The target is a PRC-barrel domain-containing protein from a Candidatus Woesearchaeota archaeon.

Target sequence: MGDKRESIEIISNVDRNILKFESIRDYIGKRIVSKSGKTIGTIRDVLFTEKGIRGFIVHRFFTRFYVDRSFFNTVGNKAMLSINPVILLTGKVVFDADGKRLGKVVNVNRKNNSNDFESITVKKRFFLKGIDIPKSEIDVMKNNIILNKTYE

Starting minibinder sequence: DVELTVKAERAPDGTLLLVIIVRESDGEVHTAAFPIPEADDPYADDWIANARQFIALNLDLFVGEEDEEALRRLLQ

The predicted pose of the binder on its target:
């Protein structure tokens, strides 16, 4: 399998082997995985300035968000993050302290751009009004979320 | 039986909308519309596919746990 870049004339003051360079085109459509290996979404755009690549626009479900380059470690065919983004809480089932199922996380409410959150919005049905549960009421965050208090 | 529709539509002002429609077996209809960023977004089809995937993964949120279980049995 030949690399088309082998036929490219090089104009440079420094000896360059462009076959070793990565292409932005190879990143579009690439899956992004969290530190723990969970799929986050796919890269749809690369943002850069005169100082280089700054970060990536990622699509997850029907949202778009920016992930800063500083969180990326690339491994094999997937771009891997050095963090577990709090957006991965979306879809987790939530139980109160008595084991009552309250619904699923439909939104993760953040105070700022850091990888942290203030509350989660939980719904039993998508079109119903949900309940906001503060982070302080969460006891366990594994495959499911378990609260430290009961809800009626 | 519950019917789920996910599509892109243009509002009268030209805004591209992601539309989610749930029709319950009793005839009740729920509709949500979300603006897709920028008109003529080249990723509009990606938004639809992502929305369908989200709904499929969270079917119980849209049809209820008892309806989801019954639907799964019918698919066996």
């Amino acid at each position: 399998m030949g690399d088309k870049r082998e036929s490219i004339e090089i104009i440079s003051n420094v000896d360059r082997n462009i076959l070793k360079f990565e292409s932005i085109r190879d990143y579009i459509g690439k899956r992004i995985v969290s530190k723990s290996g969970k799929t986050i979404g796919t890269i749809r755009d690369v943002l850069f300035t005169e100082k280089g690549i700054r970060g990536f626009i990622v699509h997850r479900f029907f949202t778009r968000f920016y992930v800063d380059r500083s969180f990326f470690n690339t491994v094999g065919n997937k771009a891997m993050l050095s963090i577990n983004p709090v957006i991965l809480l979306t879809g987790k089932v939530v139980f109160d302290a008595d084991g009552k199922r309250l619904g699923k996380v439909v939104n993760v409410n953040r105070k700022n751009n850091s990888n942290d959150f203030e509350s989660i919005t939980v719904k039993k049905r998508f079109f119903l009004k949900g309940i906001d549960i503060p982070k302080s009421e969460i006891d366990v965050m594994k495959n499911n979320i378990i609260l430290n208090k009961t809800y009626e | 039986d519950v019917e789920l529709t996910v599509k892109a539509e243009r509002a009268p002002d030209g805004t591209l909308l992601l539309v989610i429609i749930v029709r319950e077996s009793d005839g009740e209809v729920h509709t949500a519309a979300f603006p897709i960023p920028e008109a003529d977004d080249p990723y509009a089809d990606d938004w639809i596919a992502n929305a369908r995937q989200f709904i499929a993964l969270n079917l119980d949120l849209f049809v209820g746990e008892e309806d989801e279980e019954a639907l799964r049995r019918l698919l066996q």

All structures and binding effects described here come from computer predictions, not from laboratory measurements.

## Step 1

Two binder strand residues change, His30 to Tyr and Phe34 to Asn; they start out against target Phe127 and Phe126, respectively. Computed binding goes up sharply, and this variant becomes the parent sequence. Tyr30 stays on Phe127, while Asn34 only grazes Phe126. Binder Ile20 now reaches target Phe62 and Phe127, and binder Ala32 reaches Phe126, although binder Glu65 loses its salt bridge to target Arg101. The target's rings may settle more closely against the sheet, but neither substitution can be credited alone.

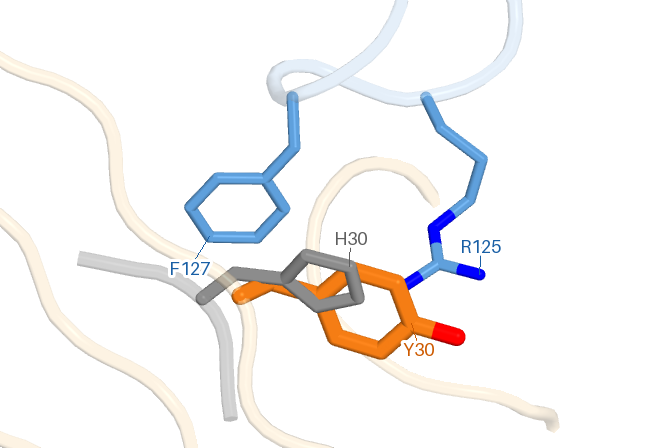
His30 to Tyr near target Arg125 and Phe127, with the old side chain gray, the new one orange and target residues blue. Throughout, dashed lines are the polar contacts of just the one model drawn; a bond that most other predictions lack is treated as absent in the text.

## Step 2

Binder Phe54, a helix residue lying against target Phe61, Phe62 and Phe126, is changed to Tyr. Computed binding goes up, and Tyr54 is carried forward. The ring keeps all three partners, while binder Tyr43 loses contact with target His59. The contacts do not explain the benefit of the added hydroxyl.

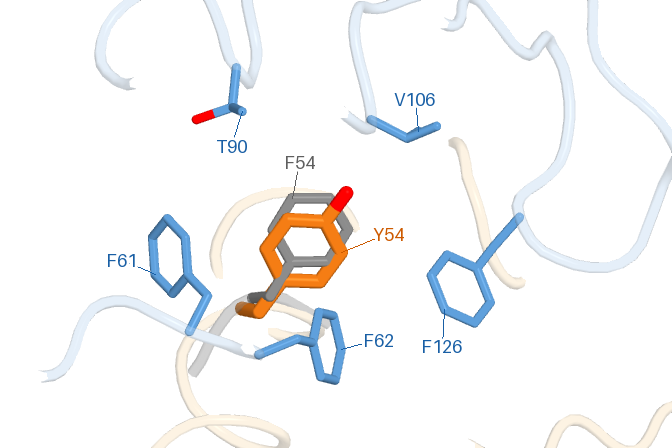
Phe54 to Tyr among target Phe61, Phe62, Thr90, Val106 and Phe126.

## Step 3

The binder substitutions are Ile20 to Leu and Asp60 to Ser. Strand residue Ile20 touches target Phe62, Phe126 and Phe127, and loop residue Asp60 forms salt bridges with target Arg101 and Lys104. Computed binding falls steeply, and no reliable complex is predicted. Lost charge pairing, altered branching beside the rings, or both could be responsible.

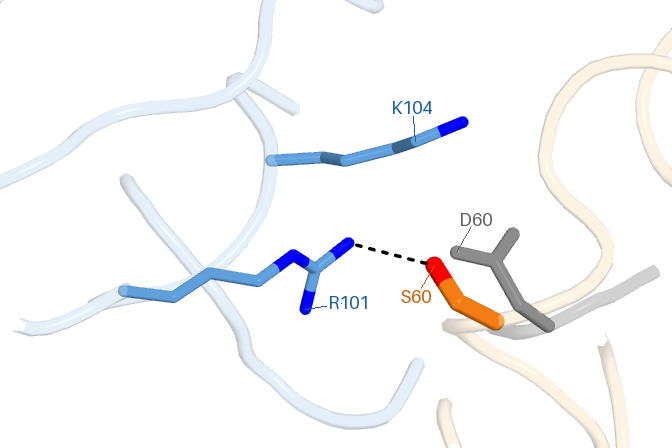
Asp60 to Ser beside target Arg101 and Lys104.

## Step 4

One binder loop receives Leu61 to Lys and Gly64 to Lys. Leu61 rests on target Lys104 and makes a backbone hydrogen bond with target Phe126, while Gly64 skims target Arg125. A large drop in computed binding follows, leaving the binder's placement uncertain. The added positive charges are probably repelled by this basic surface.

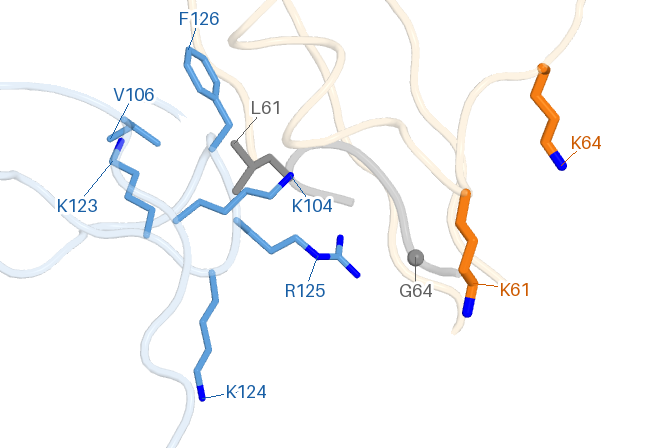
Leu61 to Lys and Gly64 to Lys, overlaid on the earlier pose, near target Lys104, Arg125 and Phe126.

## Step 5

This step pairs Ala32 to Gly in a binder strand with Phe62 to Tyr in a binder loop. Both original residues contact target Phe126 and Phe127. Computed binding goes far down, with no dependable binding geometry. Glycine removes a methyl group and may loosen the strand, while tyrosine brings a hydroxyl to a nonpolar cluster; either could be costly.

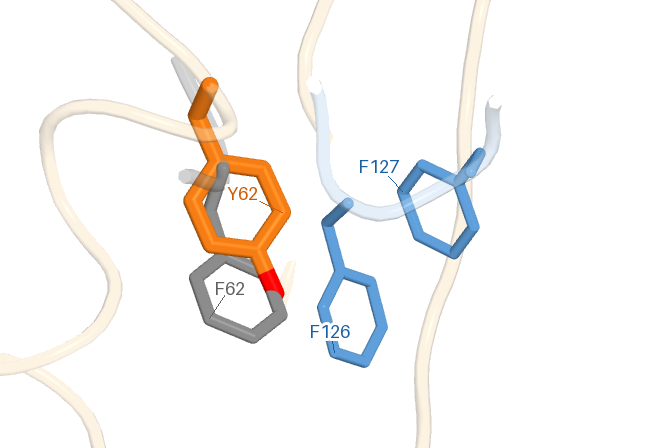
Binder Phe62 to Tyr beside target Phe126 and Phe127.

## Step 6

Binder Tyr43, in a loop against target Arg64, becomes Phe, and binder Ala51, in the helix against target Phe62, becomes Lys. The pair lowers computed binding greatly, and the predicted arrangement is unreliable. A long, charged side chain plausibly fits poorly where alanine meets a ring, though the missing tyrosine hydroxyl may also matter.

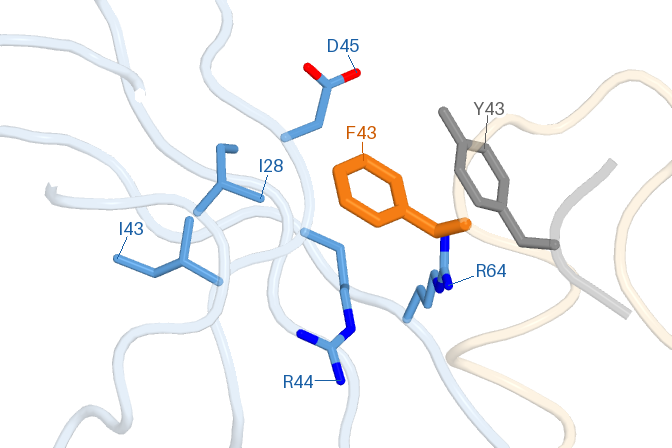
Tyr43 to Phe, overlaid on the earlier pose, near target Ile28, Arg44 and Arg64.

## Step 7

The binder takes Glu24 to Phe and Phe62 to Leu. From its strand, Glu24 forms a salt bridge with target Arg125, while Phe62 lies on target Phe126 and Phe127. Computed binding drops markedly, and no trustworthy complex emerges. The variant gives up both a charge pair and an aromatic ring, so the cause cannot be narrowed to one.

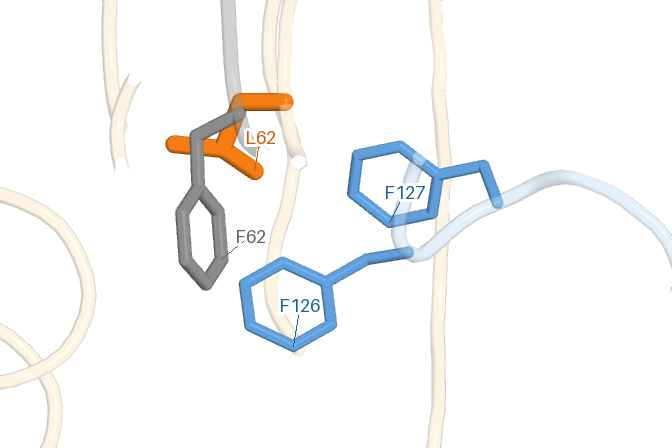
Binder Phe62 to Leu next to target Phe126 and Phe127.

## Step 8

Adjacent binder loop residues change, Leu61 to Phe and Phe62 to Glu. The leucine contacts target Lys104 and the Phe126 backbone, and the phenylalanine contacts target Phe126 and Phe127. Computed binding is much lower, with the binder's position unresolved. A carboxylate probably suits those rings poorly despite the positive charges nearby, and the larger residue 61 may crowd the loop.

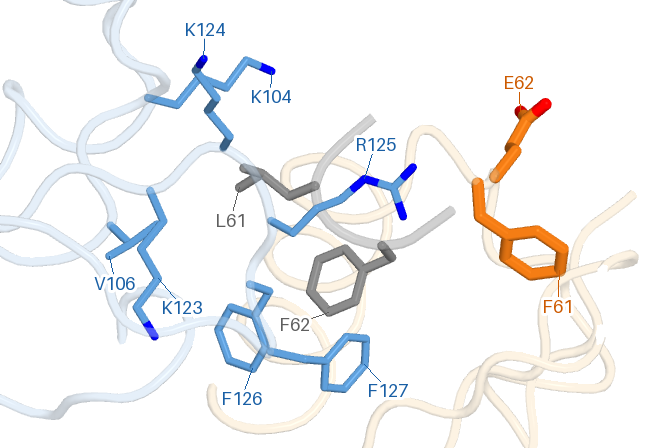
Binder Leu61 to Phe and Phe62 to Glu, overlaid on the earlier pose, near target Lys104, Phe126 and Phe127.

## Step 9

The binder helix receives Trp47 to Leu and Tyr54 to Phe. Trp47 spans target His59, Phe62, Thr63 and Arg64, and Tyr54 meets target Phe61, Phe62 and Phe126. Computed binding goes down. Leu47 only brushes His59 and Phe61; Phe54 keeps its partners and adds target Thr90, while binder Leu57 leaves Phe61. Reversing step 2 and losing the broad indole ring may both contribute.

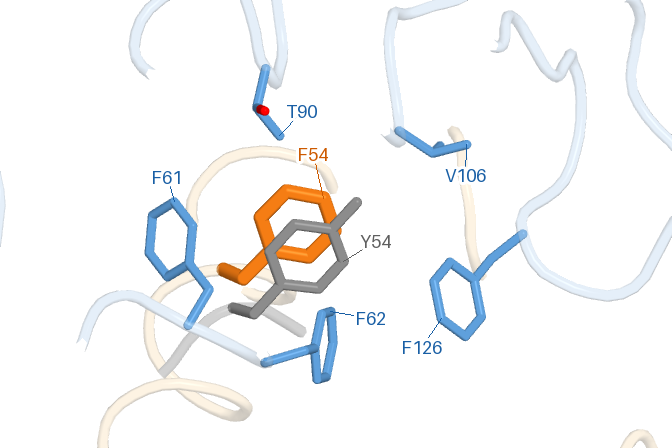
Tyr54 to Phe among target Phe61, Phe62, Thr90, Val106 and Phe126.

## Step 10

Two binder loop residues without a persistent target contact are substituted, Ala39 to Ser and Asp41 to Glu. Computed binding rises, making this the new parent sequence. Ser39 hydrogen-bonds to target Arg64, whereas Glu41 still has no stable partner. Binder Asp40 gains a salt bridge to target Arg44, which binder Tyr43 now also touches. The loop appears better arranged against the arginines, though the two substitutions are not tested separately.

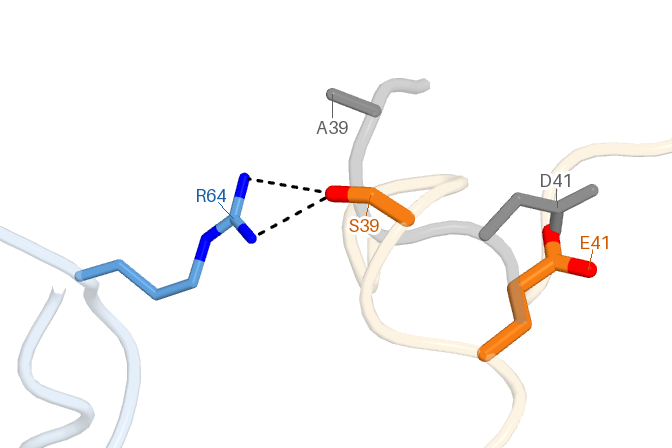
Ala39 to Ser and Asp41 to Glu near target Arg64.

## Step 11

In the same binder loop, Ser39 becomes Leu and Asp40 becomes Glu. Ser39 hydrogen-bonds to target Arg64, and Asp40 forms salt bridges with target Arg44 and Arg64. The result is a decline in computed binding. Leu39 leans on Arg64 without the hydrogen bond, and Glu40 makes no lasting contact. Binder Asp45 picks up target Arg44 and His59, but binder Asp46 loses its bridge to Arg44. Keeping the charge seems insufficient, perhaps because short polar side chains fit this loop's geometry better.

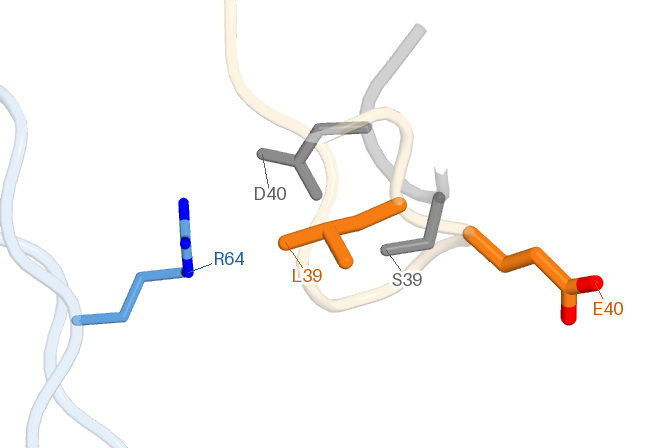
Ser39 to Leu and Asp40 to Glu near target Arg64, with the old binder overlaid on the new pose.

## Step 12

Binder Leu57, on the helix against target Phe61, is replaced by Lys. Computed binding goes down. Lys57 leaves the ring and makes only marginal contact with target Lys104, so it likely trades useful hydrophobic packing for proximity to a like charge.

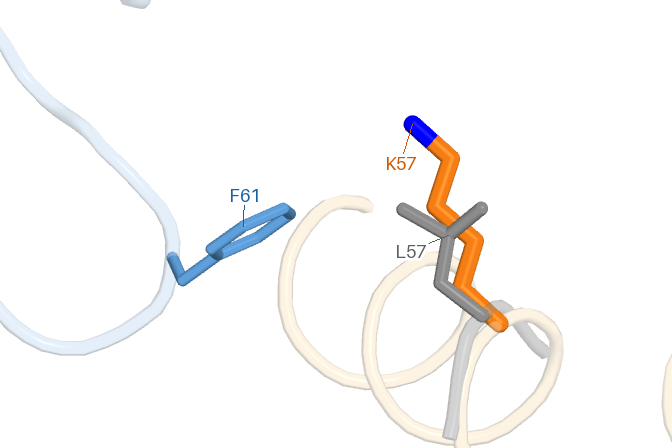
Leu57 to Lys beside target Phe61.

## Step 13

The substitution is binder Tyr30 to Ser, at a strand position touching target Phe127. Computed binding is essentially unchanged, and the parent sequence keeps Tyr30. Serine still contacts Phe127, suggesting that a ring is unnecessary here and that the gain in step 1 may owe little to tyrosine's bulk.

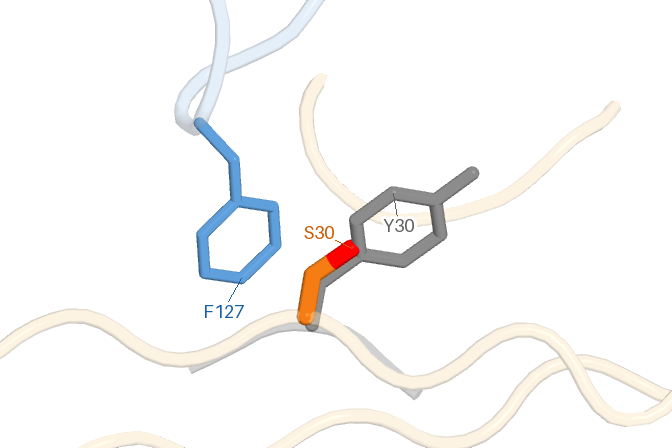
Tyr30 to Ser beside target Phe127.

## Step 14

Binder Ala32 changes to Ile and Asp40 to Leu. The alanine sits against target Phe126 and Phe127, and the aspartate pairs with target Arg44 and Arg64. Computed binding decreases substantially. Ile32 retains only Phe126, and Leu40 touches Arg64 but cannot form salt bridges. Binder Val22, Ser39 and Asn50 also lose contacts with target Phe127, Arg64 and His59, respectively. Extra bulk may displace Phe127 while the missing charge loosens the loop.

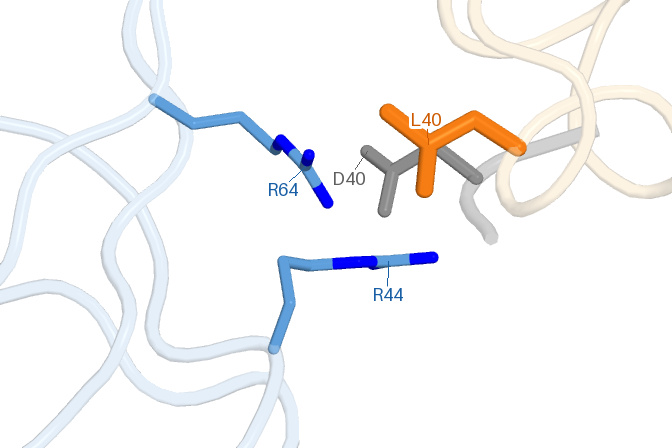
Asp40 to Leu near target Arg44 and Arg64.

## Step 15

Binder Trp47 to Leu is made alone, at the helix position covering target His59, Phe62, Thr63 and Arg64. Computed binding falls. Leu47 makes only glancing contact with target His59, Phe61 and Phe62, and binder Asp40 loses its bridge to target Arg44. A few new contacts elsewhere do not compensate. Leucine is probably too small to replace the indole, consistent with step 9.

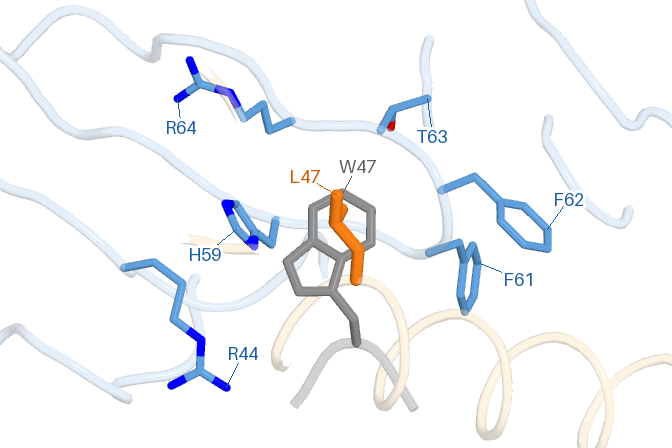
Trp47 to Leu among target Arg44, His59, Phe61, Phe62, Thr63 and Arg64.

## Step 16

Two binder loops are altered by Asp40 to Glu and Phe62 to Gly. Asp40 bridges target Arg44 and Arg64, and Phe62 contacts target Phe126 and Phe127. Computed binding goes down heavily, and the complex cannot be modelled with confidence. Removing the ring likely leaves a gap, and the longer acid may add to the loss.

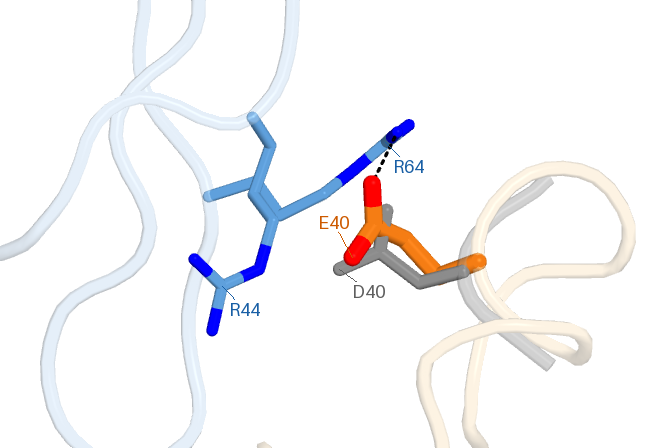
Asp40 to Glu near target Arg44 and Arg64.

## Resulting design

The best design is the parent sequence from step 10, carrying His30 to Tyr, Phe34 to Asn, Ala39 to Ser, Asp41 to Glu and Phe54 to Tyr. Its interface is confidently predicted, and its computed binding is far above that of the start.

Final sequence: DVELTVKAERAPDGTLLLVIIVRESDGEVYTAANPIPESDEPYADDWIANARQYIALNLDLFVGEEDEEALRRLLQ

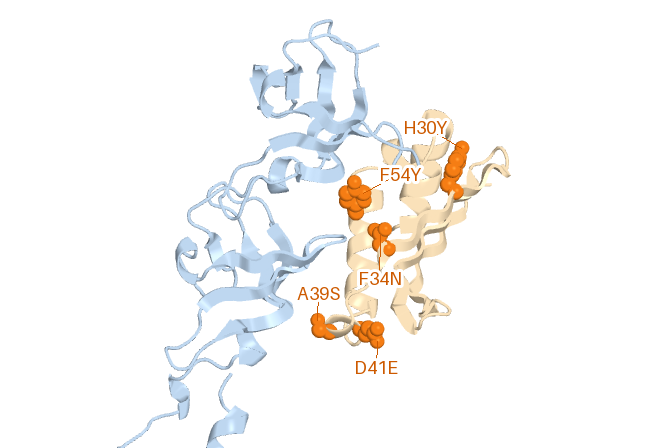
The final complex, with the target pale blue, the binder pale orange and side chains that differ from the start as orange spheres.

## What the predictions favor

The predictions favor close, largely nonpolar packing around target Phe61, Phe62, Phe126 and Phe127. The binder supplies Ile20, Val22, small Ala32 and Ala51, Leu57 and aromatic Phe62, with Tyr preferred over Phe at position 54. Position 47 favors the broad ring of Trp over Leu, whereas position 30 accepts Tyr or Ser.

Around these rings, the target's basic residues call for acidic or short polar partners. Binder Ser39, Asp40 and Asp46 serve target Arg44 and Arg64, binder Asp60 serves target Arg101 and Lys104, and binder Glu24 serves target Arg125. Binder Asn50 and Leu61 add hydrogen bonds to the backbone of target Phe61 and Phe126, respectively.

The computed results argue against shrinking Trp47 or placing lysine at binder position 57. They also discourage lysine at 51, 61 and 64, and replacing binder Ala32, Asp40 or Phe62, although those warnings rest on paired substitutions whose individual effects remain uncertain.